# Mutating a nanobody against a Pseudoalteromonas transcriptional antiterminator

The surface in question combines strand, loop and helix, mostly from the beginning of the target's chain. The target is a transcriptional antiterminator from Pseudoalteromonas, or possibly one domain of it.

Target sequence: MTKRISCDLHDYFEIVCMRQSNIRITIKDKITYQGKAVDLKTHRGVEWLEVQLTDGEIKRINIAEVITLSACDNNPASHNFDIKL

Starting nanobody: QVQLVESGGSLVQPGGSLRLSCAASGRTSYVIVMGWFRQAPGKEREFVAAINRLRGRTNYADSAKGRFTLSRDNTKNTVYLQMNSLKPDDTAVYYCAADSRIYLSEVAEDYDYWGQGTQVTVSS

The predicted pose of the binder on its target:
Amino acid sequence: MTKRISCDLHDYFEIVCMRQSNIRITIKDKITYQGKAVDLKTHRGVEWLEVQLTDGEIKRINIAEVITLSACDNNPASHNFDIKL
Amino acid sequence: QVQLVESGGSLVQPGGSLRLSCAASGRTSYVIVMGWFRQAPGKEREFVAAINRLRGRTNYADSAKGRFTLSRDNTKNTVYLQMNSLKPDDTAVYYCAADSRIYLSEVAEDYDYWGQGTQVTVSS
């Protein structure tokens, strides 16, 4: 059973997909991915954030394992955020 | 470029009801929280209510609790303020506001986008 994310903080995953933001995301063991948030999908009860990396590969990240999420390319920049989960 | 257009302001008798609407257009992915503020003559703009469009959570000022209900229709990018049991001191210009963050702020300066306002007058 994966960790549940608070309802308020789950909104940020929806927001980055709505905006197709370039994000930096850190999961357990300090592994970091950077790319464009493209979709949030549920498969067998697990929510996966799909991130398109700079090489075009789609990385699927279990959002329950995310420690930090950053969006730094919003226009205007005042809409940027950096969230610890 | 977010535009907010209010409608529904009117003259009503005390005890009456009125439904305000606010429709958002443009970059609606930046419209996460929508809220209502009001300004009566000679008074500062005051918070009425706010709603998070993603989850529908709401925050109401004490003056609105029990009388006003805020709801949303995300297919139309619209929020509604149902105002019941209206009193003369509810008379004000009602402004729709929107913000790109998730917090249901009561502080007008936290909202990036504003409508032009709609007049509500409660008088016998």
């Amino acid at each position: 059973m994966t960790k549940r994310i608070s309802c308020d903080l789950h909104d940020y995953f929806e927001i980055v997909c709505m905006r197709q933001s370039n994000i930096r995301i850190t999961i357990k063991d300090k592994i970091t991915y950077q790319g464009k948030a493209v979709d949030l999908k549920t498969h067998r009860g697990v929510e996966w954030l799909e991130v398109q990396l700079t090489d075009g590969e789609i990385k699927r990240i279990n959002i329950a394992e995310v420690i930090t999420l950053s969006a730094c390319d919003n226009n205007p920049a005042s809409h940027n955020f950096d969230i610890k989960l | 470029q977010v535009q907010l257009v209010e409608s529904g302001g009117s003259l009503v008798q005390p005890g009456g009801s009125l439904r305000l609407s606010c429709a958002a257009s443009g970059r609606t992915s930046y419209v996460i929280v929508m809220g209502w503020f009001r300004q009566a003559p000679g008074k500062e703009r005051e918070f009425v209510a706010a709603i998070n469009r993603l989850r529908g959570r709401t925050n109401y000022a004490d003056s609105a609790k029990g009388r006003f209900t805020l709801s949303r229709d995300n297919t139309k990018n619209t929020v509604y303020l149902q105002m019941n049991s209206l009193k003369p001191d509810d008379t004000a210009v009602y402004y729709c506001a929107a913000d790109s963050r998730i917090y249901l702020s009561e502080v007008a300066e936290d909202y990036d986008y504003w409508g032009q306002g709609t007049q509500v007058t409660v008088s016998s």

All structures and binding effects described here come from computation, not measurement. Numbering runs sequentially along each chain, without an antibody scheme. Every mutation is in the binder, and each candidate is built on and compared with the template, the best design so far. The first template is the starting nanobody, which has no reliable predicted position on the target.

## L54R and D112T

Q: Would L54R with D112T hurt the binder's grip?

A: Yes, predicted binding weakens. CDR2 gains a positive charge and CDR3 loses a negative one, but without a dependable pose, neither can be tied to a contact.

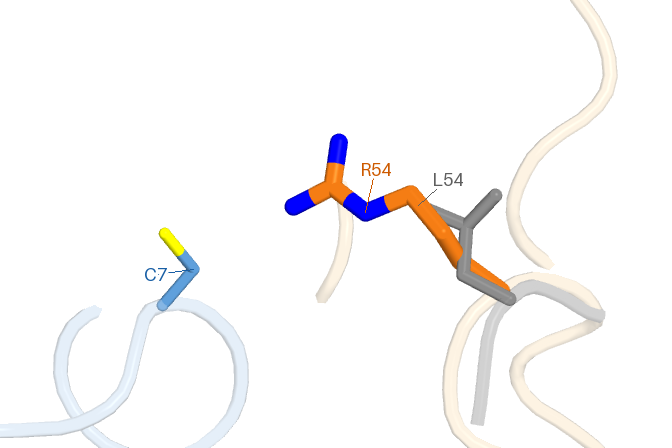
L54R near target C7, with the old binder laid onto the new pose (old side chain gray, new orange, target residues blue). Throughout, dashed lines are the polar contacts of just the one model drawn; the text goes by what most predictions agree on, which may be fewer bonds.

## Y30D

Q: Is Y30D an upgrade?

A: No, a predicted downgrade. A short acid replaces an aromatic ring in CDR1. The placement stays uncertain, so contacts offer no explanation.

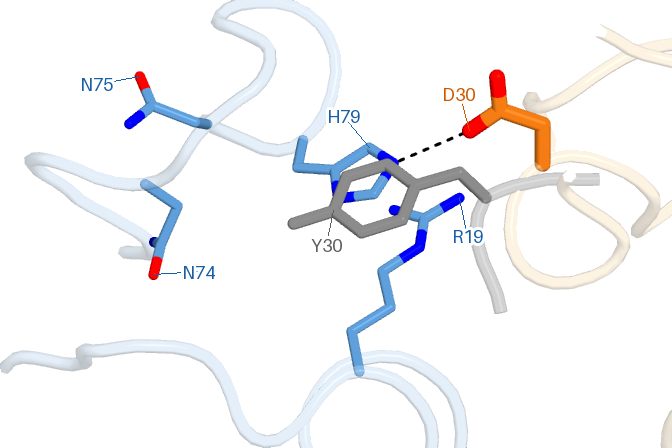
Y30D with target R19, N74, N75 and H79.

## I32Q, N52Y and Y113K

Q: Do I32Q, N52Y and Y113K strengthen binding?

A: No, modelled binding gets weaker. CDR1 gains polarity, CDR2 bulk and CDR3 charge. Their effects cannot be separated, and no trustworthy pose emerges.

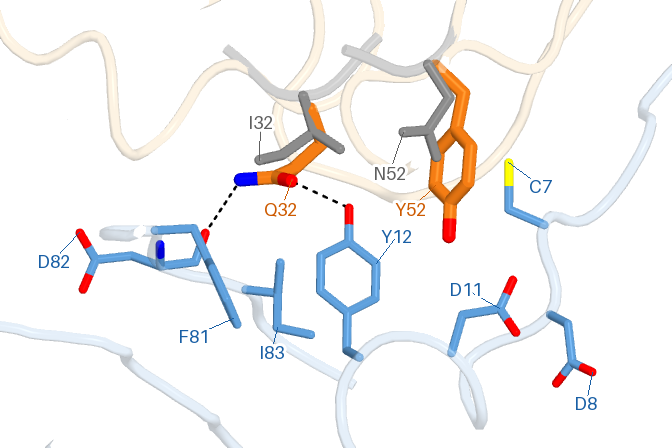
I32Q and N52Y near target C7, D8, D11 and Y12, with the old binder overlaid on the new pose.

## S29Y, R55T and I102L

Q: Judge S29Y, R55T and I102L: does binding drop?

A: Yes, it is predicted to drop. These add a ring to CDR1, remove a charge from CDR2 and reshape a CDR3 side chain. The docking remains unresolved.

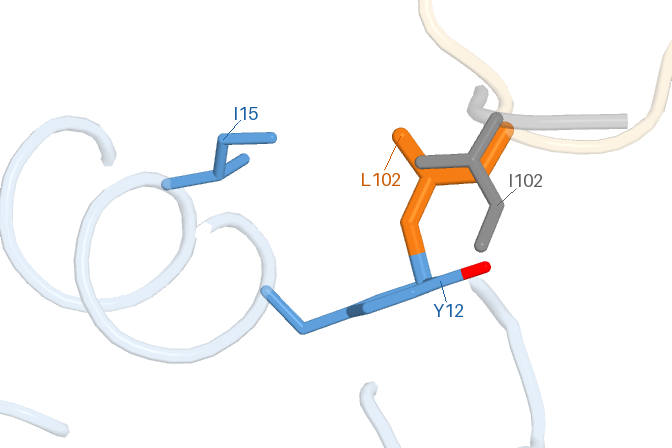
I102L near target Y12 and I15, with the old binder overlaid on the new pose.

## I102L

Q: Would I102L alone hurt the binder's grip?

A: Yes, computed binding weakens. Merely moving the side chain's branch point is unfavorable here, though the uncertain pose hides why.

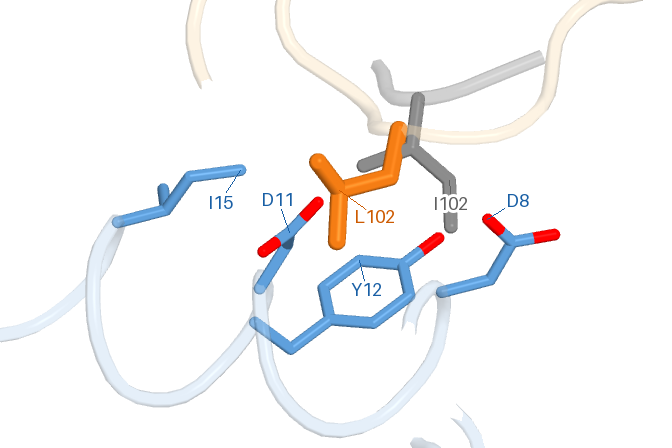
I102L with target D8, D11, Y12 and I15.

## N52L, R55H and D112T

Q: Is combining N52L, R55H and D112T an upgrade?

A: No, the prediction is a downgrade. CDR2 loses an amide and an arginine, and CDR3 an acid. There are no reliable contacts to interpret.

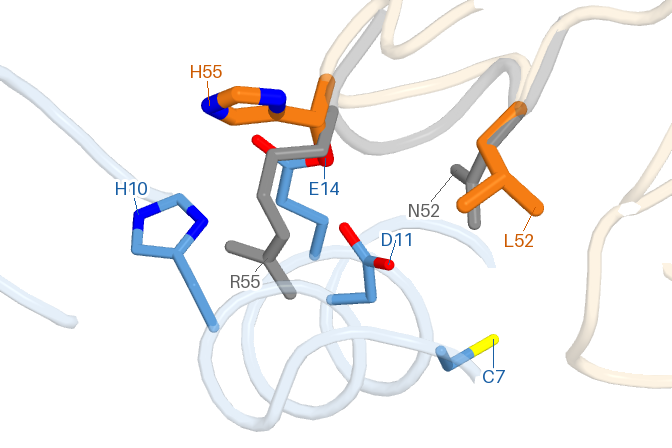
R55H and N52L near target C7, H10, D11 and E14, with the old binder overlaid on the new pose.

## Y30I, N52V and I102L

Q: Do Y30I, N52V and I102L strengthen binding?

A: No, binding is expected to weaken. Branched hydrocarbon side chains in all three CDRs leave the pose unsettled. I102L is unfavorable alone, so the other mutations cannot be judged.

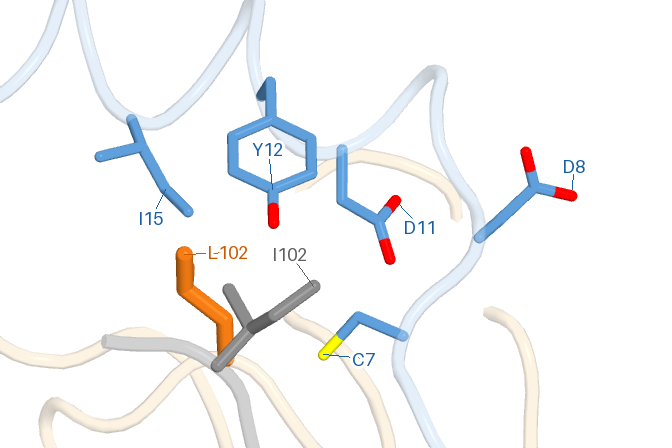
I102L with target C7, D8, D11, Y12 and I15.

## V107I

Q: Judge V107I: does binding drop?

A: No, predicted binding holds steady. The extra carbon in CDR3 does not settle the pose, and the template stays.

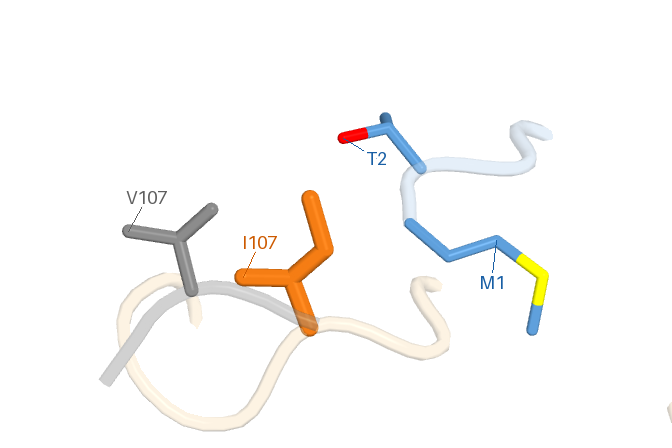
V107I with target M1 and T2.

## Y113W

Q: Would Y113W hurt the binder's grip?

A: Yes, modelled binding weakens. CDR3 gets a larger ring, but no credible interface explains the loss.

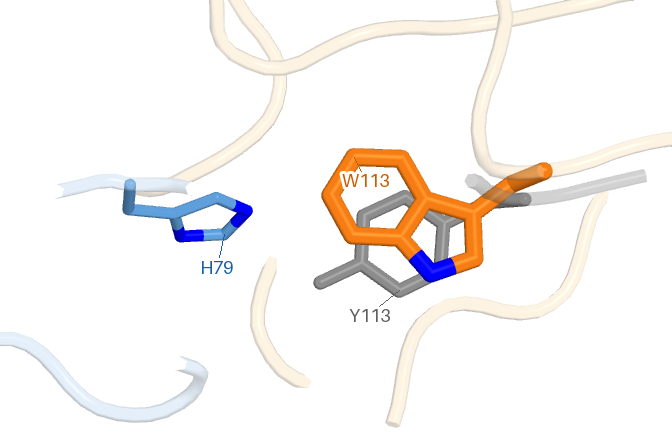
Y113W with target H79.

## T28I and I102P

Q: Is T28I with I102P an upgrade?

A: Yes, a predicted upgrade, and the new template. A credible pose now appears. The binder's P102, in CDR3, nestles against target D11, Y12 and I15, while its I28, in CDR1, only grazes target M18.

Proline restricts the backbone and offers a compact nonpolar ring, so it may shape the loop to fit this helix. Its fuller contact suggests the larger role, but neither mutation is tested alone.

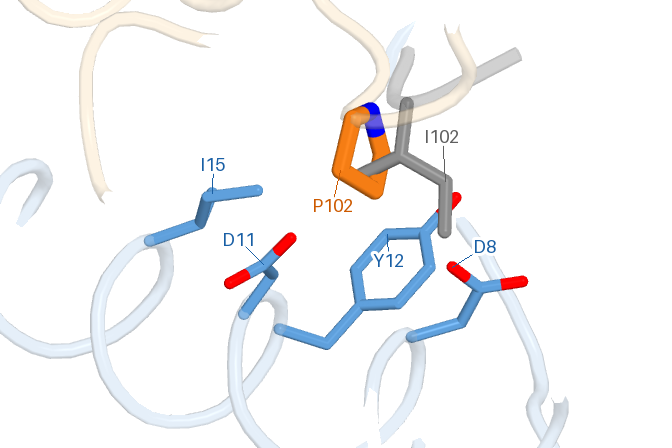
I102P with target D8, D11, Y12 and I15.

## Y30S

Q: Does Y30S strengthen binding?

A: Yes, predicted binding strengthens, and this becomes the template. The old CDR1 tyrosine lies against target R19 and H79 and hydrogen-bonds to target N74. Serine instead hydrogen-bonds to that H79.

Elsewhere, binder R55 trades packing against target D11 for a hydrogen bond to H10 and a salt bridge to E14. Binder R27 reaches target P76, while binder S29 and I32 leave target M18. Removing the ring may let the loops settle more favorably.

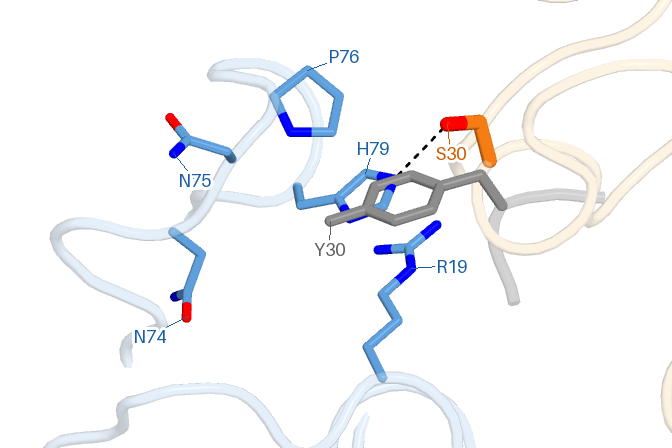
Y30S with target R19, N74, N75, P76 and H79.

## N52A and V107I

Q: Judge N52A with V107I: does binding drop?

A: No, computed binding holds steady, and the template stays. In CDR2, alanine gives up asparagine's hydrogen bond to target D11 and rests against target C7. In CDR3, isoleucine meets target K3 and R4, where valine has no consistent partner.

The pose shifts: binder R55 loses its salt bridge to target D11 but leans on target D8 and H10. Gains and losses may cancel.

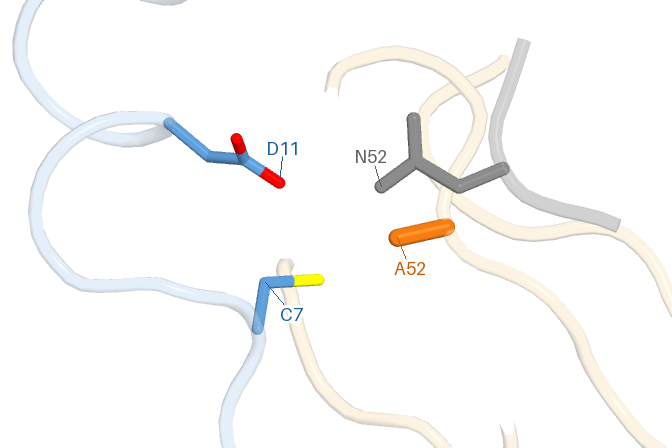
N52A with target C7 and D11.

## S30D, N52A and Y103I

Q: Would S30D, N52A and Y103I hurt the binder's grip?

A: No, they are predicted to improve it, and all three enter the template. Binder D30 keeps the hydrogen bond to target H79, and binder A52 again exchanges the bond to target D11 for contact with C7. In CDR3, tyrosine lies against target D8 and Y12, whereas isoleucine sits on the target strand at R4 and S6.

The pose shifts, bringing binder S29 and L54 onto target M18 and costing binder R55 its salt bridges to target D11 and E14. Isoleucine favors extended backbones and may help CDR3 align with the strand, though no mutation is isolated. Aspartate at 30 is unfavorable in the starting nanobody, so its effect may depend on context.

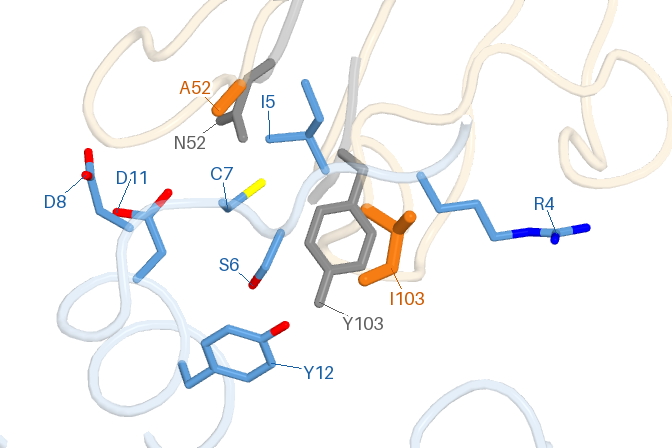
Y103I and N52A with target R4, I5, S6, C7, D8, D11 and Y12.

## L54M, L104P and S105R

Q: Is combining L54M, L104P and S105R an upgrade?

A: No, a large predicted downgrade, so the template stays. Binder L104 lies against target I5 and shares a backbone hydrogen bond with it, and proline loses both interactions. Binder S105 brushes target K3 and R4, but arginine finds no lasting partner. In CDR2, methionine keeps target D11 and I15 while swapping M18 for E14, and the pose shifts.

Proline lacks a backbone NH and probably disrupts strand pairing. Arginine may also be repelled by the basic target residues. The blame cannot be divided.

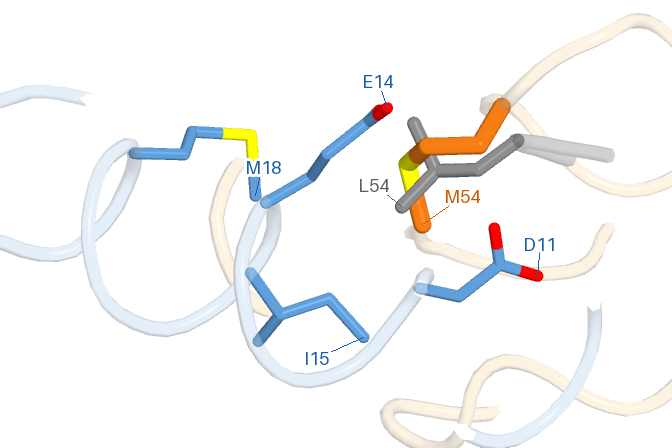
L54M with target D11, E14, I15 and M18.

## E106G and V107I

Q: Do E106G and V107I strengthen binding?

A: No, modelled binding stays about the same, and neither is kept. Glycine loses glutamate's packing against target K3 but preserves the backbone hydrogen bond to it. Isoleucine touches target K3 and R4, just as valine now does, and binder N59 gains a hydrogen bond to the backbone of target T2. The glutamate side chain appears dispensable in this combination.

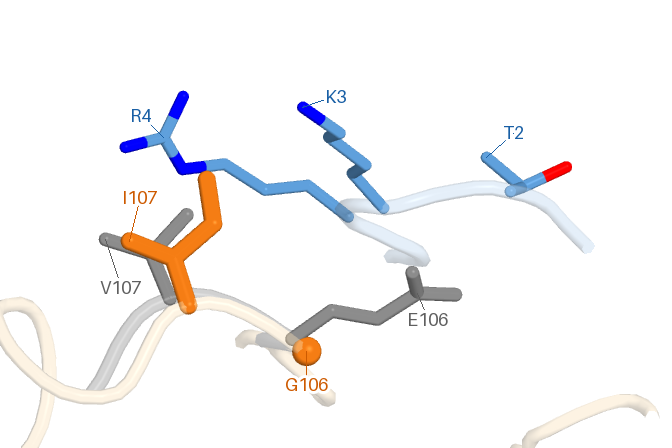
V107I and E106G with target T2, K3 and R4.

## E106P

Q: Judge E106P: does binding drop?

A: Yes, predicted binding drops sharply. Proline loses both the packing and the backbone hydrogen bond with target K3, and only skims target R4. Nearby, binder I103 leaves target R4, and binder P102 loses a hydrogen bond to target Y12.

Glycine keeps the bond to target K3 and is tolerated, so the likely cause is proline's constrained backbone and missing NH.

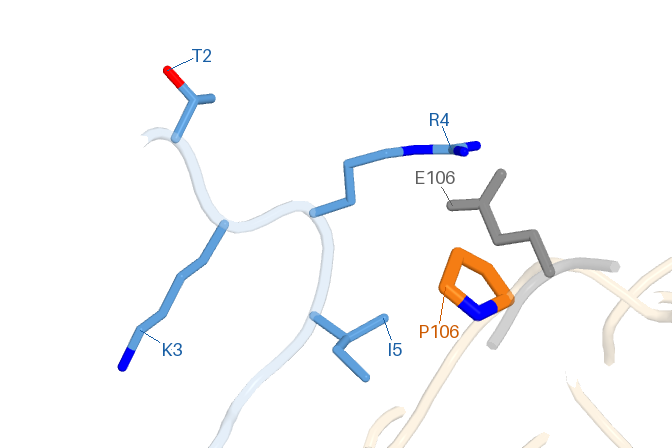
E106P with target T2, K3, R4 and I5.

## The resulting design

The best design overall is the candidate made with S30D, N52A and Y103I. Relative to the start, it carries T28I, Y30D, N52A, I102P and Y103I. Its predicted binding is far better, and its interface is modelled with confidence.

Final sequence: QVQLVESGGSLVQPGGSLRLSCAASGRISDVIVMGWFRQAPGKEREFVAAIARLRGRTNYADSAKGRFTLSRDNTKNTVYLQMNSLKPDDTAVYYCAADSRPILSEVAEDYDYWGQGTQVTVSS

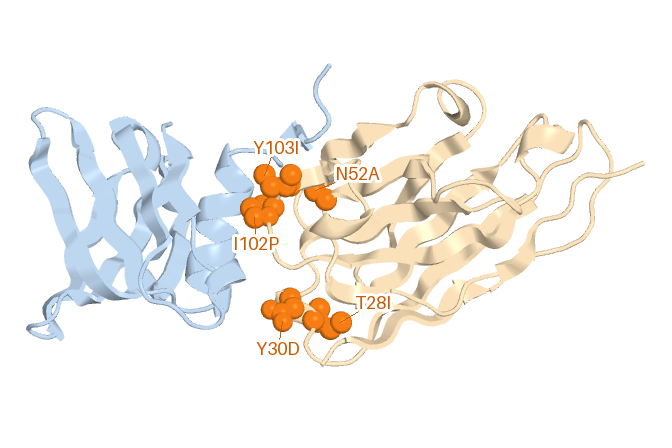
The final complex, with the target pale blue, the binder pale orange and side chains that differ from the start as orange spheres.

## What this target wants

The predictions favor a CDR3 that runs alongside the target's strand, with binder P102, L104 and E106 making backbone hydrogen bonds to target C7, I5 and K3. Proline fits at binder 102, against target Y12 and I15. Nonpolar side chains suit binder 103, 104 and 107, where valine and isoleucine seem interchangeable. Binder D110 forms a salt bridge with target R4, though it is never varied.

Around the target's helices, the favored design places binder I32 against target I15, and binder L54 against target I15 and M18. A small alanine at binder 52 meets target C7, while binder R55 hydrogen-bonds to target H10. Once the pose is established, a short polar residue at binder 30 suits target H79.

The predictions argue against proline at binder 106, and probably at 104, where it interrupts the backbone pairing. They also disfavor leucine at 102 and tryptophan at 113, although only in the starting nanobody, whose pose is uncertain.